The binder covers a mixed surface on the C-type lysozyme inhibitor domain-containing protein of Paludibacterium denitrificans. It stretches from hydrophobic side chains on the target's strands, across loops containing proline and arginine, to the side of a helix.

The target sequence is: MQQTGQYHRNHGVPDDGLTRLDNRLEKVFAQAQQAAEENRPGALGKLLAEQRHWTRNLRDCLHNDDPHLCLGDTYILRISELQAHWGLASALTPLRYVCNGKRTILATFYRTRPATAKLTSGGNTVIVHQEPVSGSGARYRGQNVEFWIKGKEASVSWKGEPLECISQPTPPAP

The starting design, a helical minibinder of 73 residues, is: MDRELVEEFAERYADEPEEIRLEALEGDAEYARALAERLGARDYREILMDDELYEEALRIYRRVLEEMRRLAR

Predicted structure:
Amino acid sequence: MQQTGQYHRNHGVPDDGLTRLDNRLEKVFAQAQQAAEENRPGALGKLLAEQRHWTRNLRDCLHNDDPHLCLGDTYILRISELQAHWGLASALTPLRYVCNGKRTILATFYRTRPATAKLTSGGNTVIVHQEPVSGSGARYRGQNVEFWIKGKEASVSWKGEPLECISQPTPPAP
Amino acid sequence: MDRELVEEFAERYADEPEEIRLEALEGDAEYARALAERLGARDYREILMDDELYEEALRIYRRVLEEMRRLAR
């Protein structure tokens, strides 16, 4: 992990803000490692492999029209993704969405930077990140999923499948 | 200026279901732009990338939530 903390400095993109984001990723990743060590066997190994892959993909930003913005976005999305995946940030009580057809989506919203949601449907889990919009409601995107909530309604594109969903009242804790 | 921003967005979202008030406020592009102008940031992404700007944004956000609760009582 320490080598990822020097990527922007080693590739001629110096910035105090990027350095601070890199330091924050290092701290959050250490928390994720601890959580993974307390999890099932193999969880830590998977986390480490995912981080190596992420670090290699960071290089794609060097070819972006705005490498500084690309690097910053890539850091904040990864930090928030780790926080949502490993429960390292405050979360709201999950909301259950019943969609047209037979699909149900369980959404857990995390107070991350930017805000994220963990969406589970049919045994598949994705992490989506909020993007501010010029309309009412909140839009989240990621992993080939779009999730737009407004009031109790949600318009969803789940890996290409359009869904229209309505949230159910939050059930009391068991 | 903070008072006006806080009151405007608290009134806008006081009627939203409590379960999604945070997400609705954070997802409002008008709020994000007003916040960036208030904090002297170029845009909301700069706030997300800067620890000091983000902490100040959280203080404003907490004040909006507190005002929403007052309005809902």

All structures and binding changes here are computed by a structure prediction model, not measured. Each round edits the template, the best binder so far, and is compared with it.

## Round 1: Tyr54

If the binder takes on leucine in place of Tyr54, its engagement with the target will likely be badly impaired. The tyrosine, in helix 5, lies against the target's Arg113, whereas the variant cannot be placed reliably. An aromatic ring offers arginine a flat face that leucine lacks, which may explain the loss.

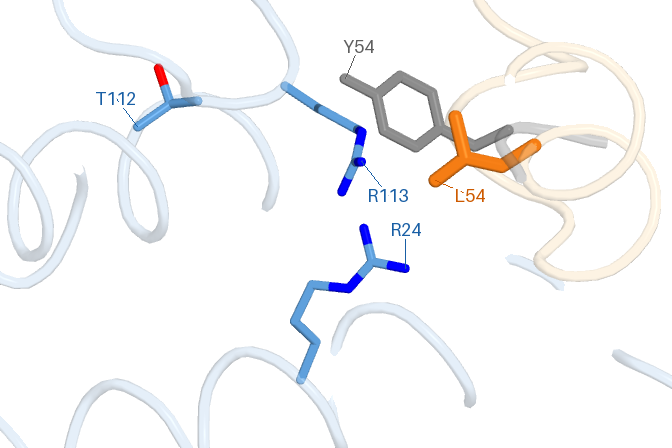
Leucine in place of Tyr54 near the target's Arg24, Thr112 and Arg113, with the old side chain gray, the new one orange and target residues blue. Only one of the repeated predictions is pictured each time, with dashes for its possible hydrogen bonds; some don't hold up in repeat predictions, and the text doesn't count them.

## Round 2: Glu16

The model's verdict on glutamine in place of Glu16 is essentially unaltered binding. This loop glutamate only grazes the target's Gly151, and glutamine makes no lasting contact, so the charge seems to matter little. The template stays.

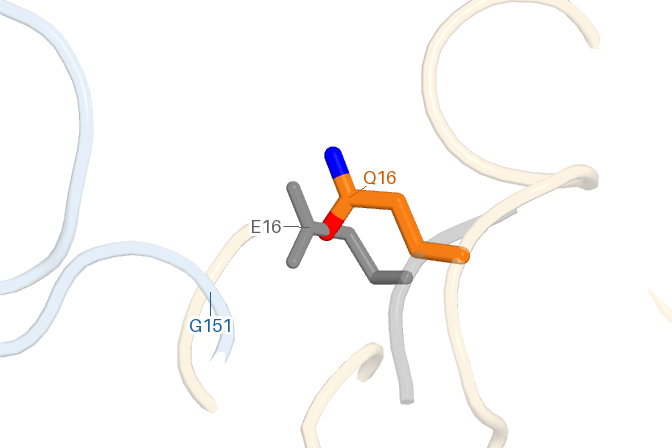
Glutamine in place of Glu16, with the target's Gly151.

## Round 3: Glu16 and Asp50

The predicted outcome for phenylalanine in place of Glu16 and proline in place of Asp50 is a large loss, with no dependable binding position. In the template, Asp50 lies in a loop and forms a backbone hydrogen bond with the target's Arg113. Proline could distort that loop, but the bulky phenylalanine may also be responsible.

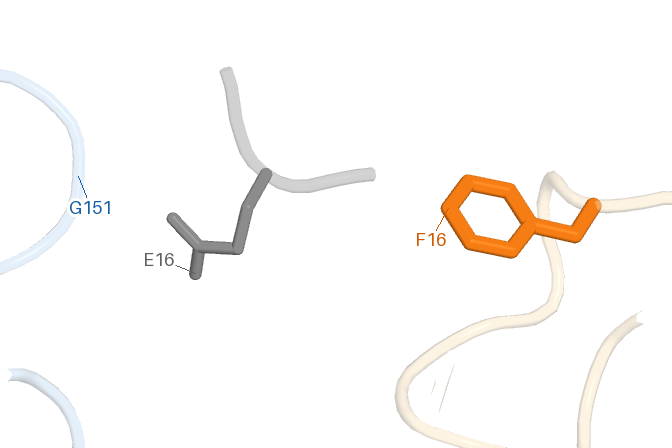
Phenylalanine in place of Glu16, laid onto the template's pose, with the target's Gly151.

## Round 4: Leu48

Once aspartate is put in place of Leu48, the binder is expected to grip the target far more loosely. The leucine, in helix 4, nestles among the target's Ile76, Arg113 and Pro114, and its backbone hydrogen-bonds to Arg113. The variant has no trustworthy placement, plausibly because a short, charged side chain cannot supply that hydrophobic contact.

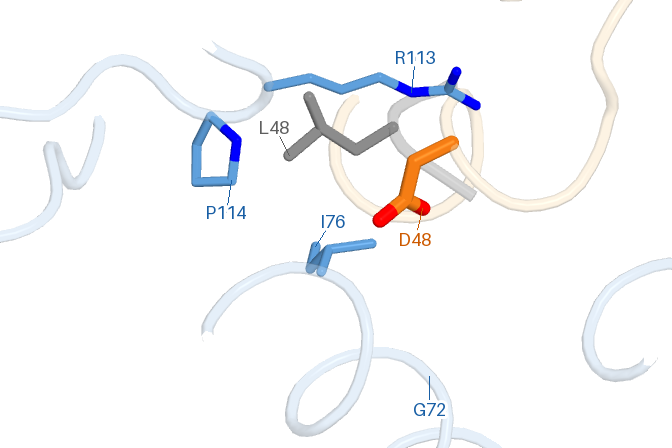
Aspartate in place of Leu48, with the target's Gly72, Ile76, Arg113 and Pro114.

## Round 5: Glu19 and Leu22

My read on arginine in place of Glu19 and tryptophan in place of Leu22 is no real difference in predicted affinity. Tryptophan, in helix 2, keeps leucine's contact with the target's Leu92 and also reaches Phe109. However, position 19 lets go of the target's Leu95, and the binder's Ile20 and Glu23 lose the target's Gly151 and Phe109, respectively. Gains and losses may cancel, and neither edit is kept.

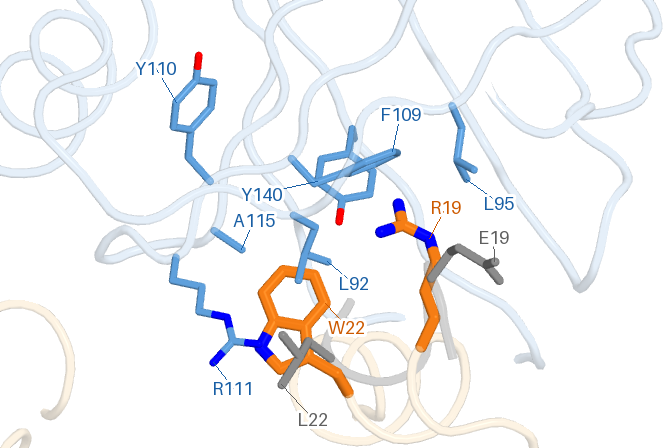
Tryptophan in place of Leu22 and arginine in place of Glu19, with target residues including Leu92, Leu95 and Phe109.

## Round 6: Glu19 and Ala32

With serine in place of Glu19 and proline in place of Ala32, engagement will likely be severely impaired. The original residues touch the target's Leu95 and Pro132, respectively, while the variant's position is uncertain. Proline tends to break helices and here falls in helix 3, making it the likelier cause, though it is not tested alone.

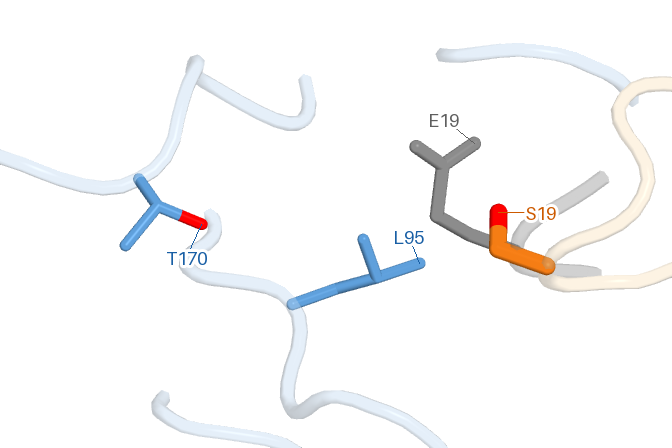
Serine in place of Glu19, with the target's Leu95 and Thr170.

## Round 7: Glu23 and Glu26

For glutamine in place of both Glu23 and Glu26, the model reports greatly improved binding. Both sit in helix 2. Position 23 keeps its contact with the target's Phe109 and its backbone hydrogen bond to Gln130, but leaves Ile149; position 26 still just brushes the target's Ala115, Gln130 and Pro132. Elsewhere, the binder's Glu16 gains a hydrogen bond to the backbone of the target's Gly151, while Asp50 loses its bond to the target's Arg113.

These shifts hardly explain so large a gain. Neutral amides may simply be easier than charges to bury against this largely nonpolar patch. Both edits enter the template.

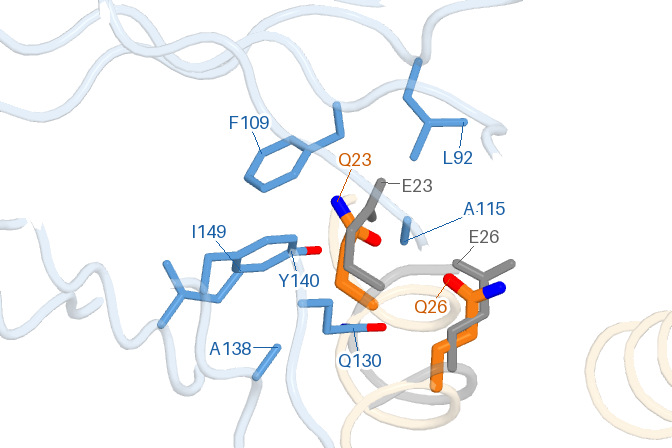
Glutamine in place of Glu23 and Glu26, with target residues including Phe109, Gln130 and Ile149.

## Round 8: Leu22 and Tyr54

Against the new template, the computed outcome for isoleucine in place of Leu22 and arginine in place of Tyr54 is a heavy loss, with no reliable placement. Isoleucine changes the shape presented to the target's Leu92, and arginine puts a positive charge where a ring met the target's Arg113. Repulsion is plausible, but either edit could contribute.

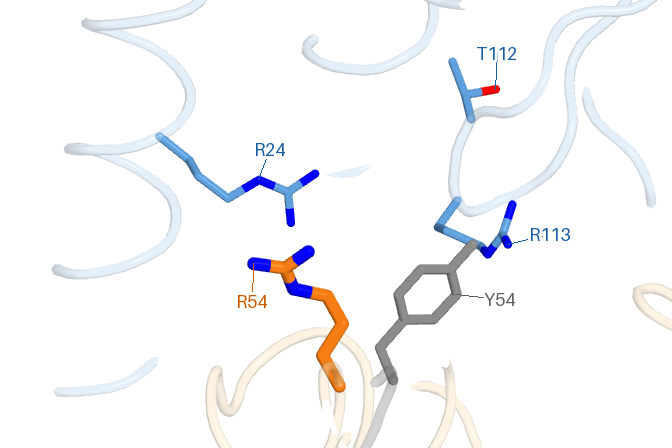
Arginine in place of Tyr54, with the target's Arg24, Thr112 and Arg113.

## Round 9: Leu48

Once alanine stands in place of Leu48, the modelled grip is far looser, and the binder finds no convincing position. Alanine adds no charge, so this result suggests that leucine's bulk is needed to fill the space among the target's Ile76, Arg113 and Pro114.

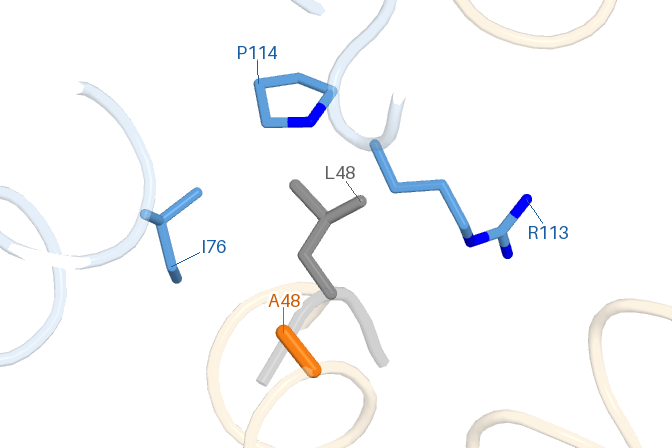
Alanine in place of Leu48, with the target's Ile76, Arg113 and Pro114.

## Round 10: Glu16

I read leucine in place of Glu16 as a probable loss in predicted affinity. Leucine rests against the target's Ile149, Lys150 and Gly151 but cannot make glutamate's hydrogen bond to the Gly151 backbone. Nearby contacts reshuffle: the binder's Pro17 and Ile20 leave Gly151, and Ile20 replaces Gln23 against the target's Phe109. The added hydrophobic contact apparently does not make up for these changes.

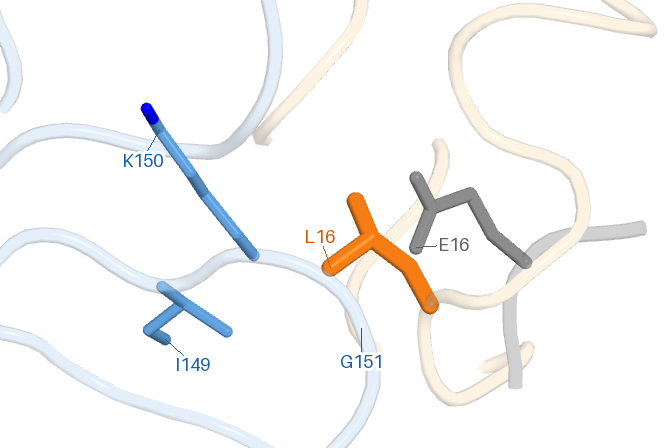
Leucine in place of Glu16, with the target's Ile149, Lys150 and Gly151.

## Round 11: Ile20 and Arg45

If the binder takes on valine in place of Ile20 and glutamate in place of Arg45, its engagement will likely be preserved. Valine keeps the loop's contacts with the target's Ile149 and Gly151, and the binder's Gln23 also reaches Ile149. In helix 4, contact with the target's Leu69 disappears and a salt bridge to its Asp73 becomes a meeting of like charges. That bridge appears dispensable, unless valine compensates. The template stays.

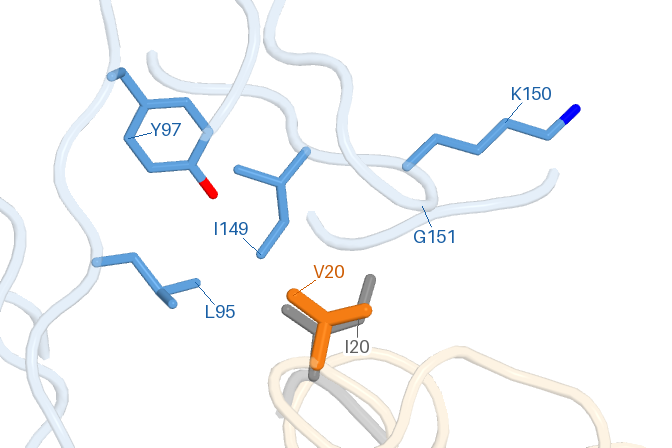
Valine in place of Ile20, with target residues including Ile149, Lys150 and Gly151.

## Round 12: Glu19 and Leu48

The model's output for glutamine in place of Glu19 and valine in place of Leu48 is sharply impaired binding. Glutamine stays against the target's Leu95 and adds a hydrogen bond to Thr170. Valine retains the target's Ile76 and Arg113 but falls short of Pro114. Given the earlier results at position 48, the shorter side chain is the main suspect.

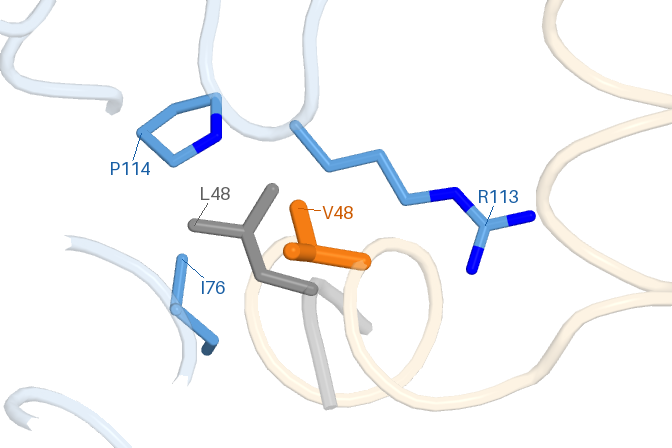
Valine in place of Leu48, with the target's Ile76, Arg113 and Pro114.

## Round 13: Tyr54

The predicted outcome for tryptophan in place of Tyr54 is a gain. The partner is still the target's Arg113, but the broader ring system may cover it better and strengthen the attraction between a cation and an aromatic face. That would also fit the losses seen with leucine and arginine here. Trp54 joins the template.

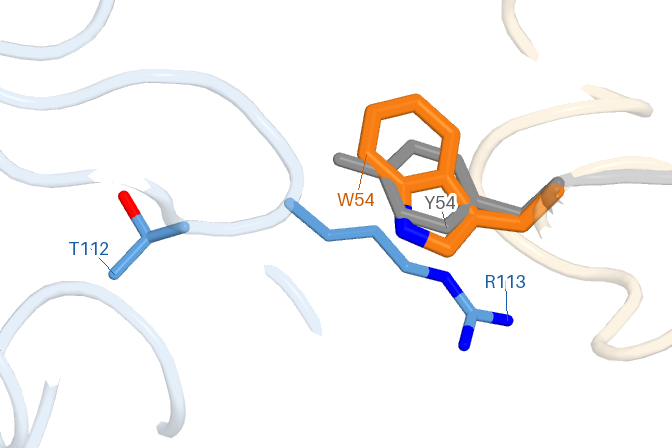
Tryptophan in place of Tyr54, with the target's Thr112 and Arg113.

## Round 14: Leu48 and Asp50

With valine in place of Leu48 and tyrosine in place of Asp50, the binder is expected to hold the target much more loosely. Valine again misses the target's Pro114, while tyrosine, like the aspartate, only skims Arg113. A new salt bridge from the binder's Glu52 to the target's Arg20 does not offset the loss. Valine recurs from round 12, which strengthens the case against it without isolating it.

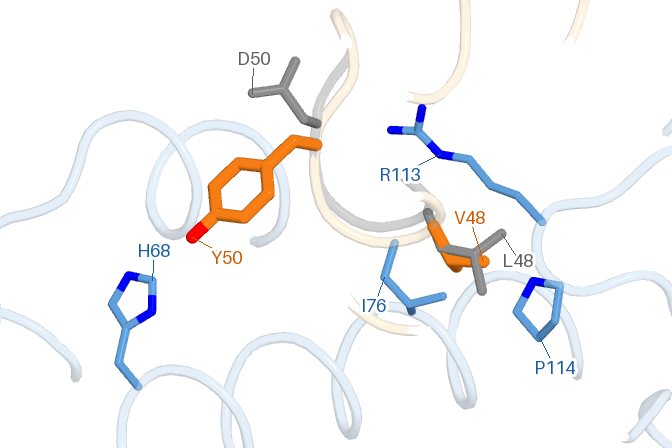
Valine in place of Leu48 and tyrosine in place of Asp50, with the target's His68, Ile76, Arg113 and Pro114.

## Round 15: Ala32 and Leu58

My reading of arginine in place of Ala32 and glutamate in place of Leu58 is a gain in predicted affinity. Arginine keeps alanine's contact with the target's Pro132. In helix 5, where leucine had no steady partner, glutamate forms a salt bridge with the target's Arg111, which the binder's Tyr61 now also touches.

The binder's Asp50 regains its backbone hydrogen bond to the target's Arg113, although Ala29 and Tyr44 lose contacts around the target's Pro132. The new charge pair is an appealing explanation, but neither edit is tested alone. Both are carried forward.

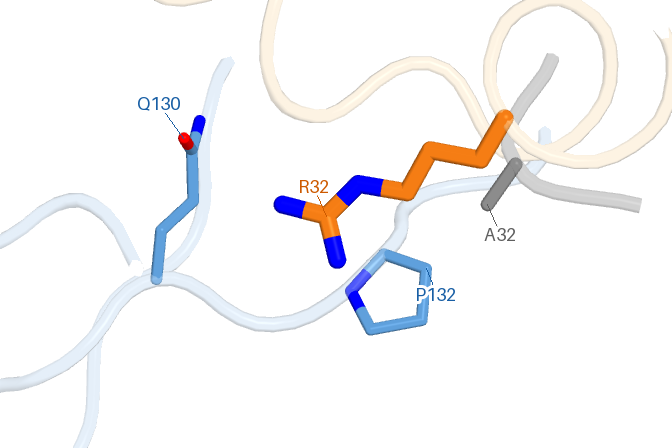
Arginine in place of Ala32, with the target's Gln130 and Pro132.

## Round 16: Asp51

If the binder takes on tyrosine in place of Asp51, its engagement will likely be impaired. The aspartate, in helix 5, forms a salt bridge with the target's Arg113, which tyrosine scarcely reaches. The binder's Asp50 also loses its bond to that arginine, and Met49 leaves the target's Ile76. From this position, Arg113 seems better served by a negative charge than by a ring.

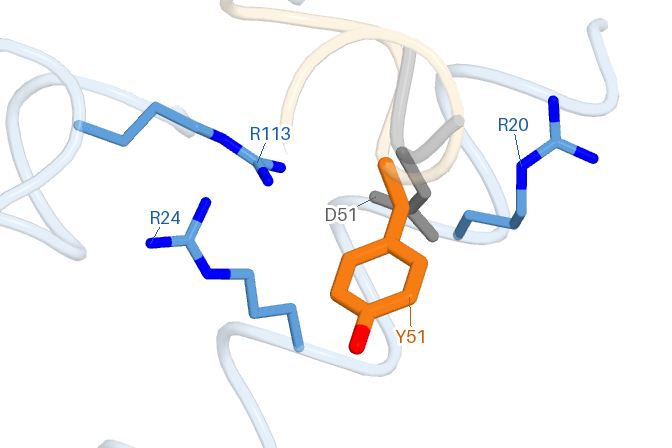
Tyrosine in place of Asp51, with the target's Arg20, Arg24 and Arg113.

## Round 17: Gln26 and Asp28

For tyrosine in place of Gln26 and valine in place of Asp28, the model reports much weaker binding. Gln26 by now hydrogen-bonds to the target's Arg111 and Gln130, whereas tyrosine only grazes Gln130, to which the binder's Gly27 gains a backbone bond. Loop position 28 stays marginal, near the target's Val133. The lost bonds, the bulky ring or an altered loop could each contribute.

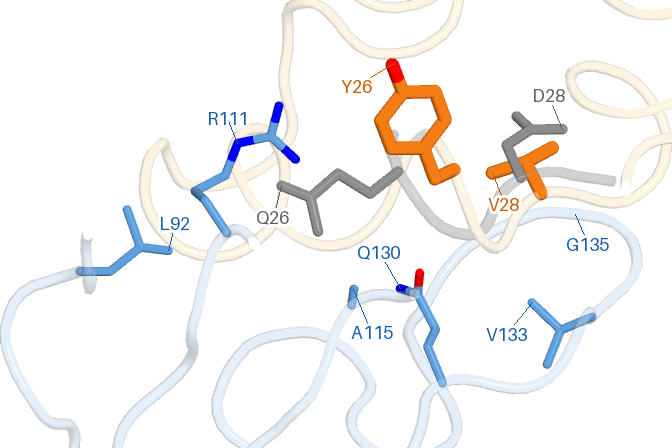
Tyrosine in place of Gln26 and valine in place of Asp28, with target residues including Arg111, Gln130 and Val133.

## Round 18: Gln26 and Ala29

The computed outcome for methionine in place of Gln26 and glutamine in place of Ala29 is a wash. Methionine also gives up the hydrogen bonds to the target's Arg111 and Gln130, so their loss alone may not explain the previous round. Gln29 keeps the backbone pairing with the target's Val133 and adds contact with Pro132, perhaps compensating. Neither edit is kept.

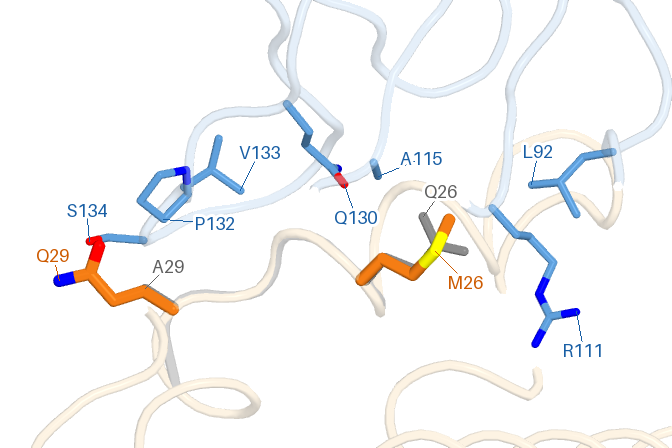
Glutamine in place of Ala29 and methionine in place of Gln26, with target residues including Arg111, Gln130, Pro132 and Val133.

## What the predictions favor

The best design is the template from round 15, carrying Gln23, Gln26, Arg32, Trp54 and Glu58. Its interface is confidently modelled, and it is predicted to bind far better than the start.

Its sequence is: MDRELVEEFAERYADEPEEIRLQALQGDAEYRRALAERLGARDYREILMDDELWEEAERIYRRVLEEMRRLAR

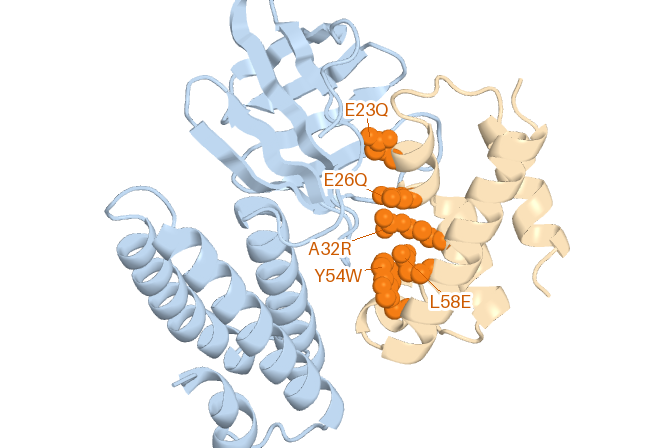
The final complex, with the target pale blue, the binder pale orange and side chains that differ from the start as orange spheres.

The predictions favor a binder that surrounds the target's Arg113, with a broad aromatic ring at position 54, an acidic side chain at 51 and, above all, leucine at 48 reaching the target's Ile76 and Pro114. Glutamate at 58, paired with the target's Arg111, looks useful, though it arrives together with Arg32.

Toward the strands, they favor neutral glutamines at 23 and 26, taken as a pair, and hydrophobic side chains at 20 and 22 against the target's Ile149 and Leu92. The backbone at 27 and 29 pairs with the target's Val133. Positions 19 and 45 appear more forgiving.

The edits to avoid are a smaller or charged residue at 48, loss of the ring at 54 or the acid at 51, and leucine at 16. Proline at 32 or 50, and tyrosine at 26 with valine at 28, also deserve caution, although each appears only in combination.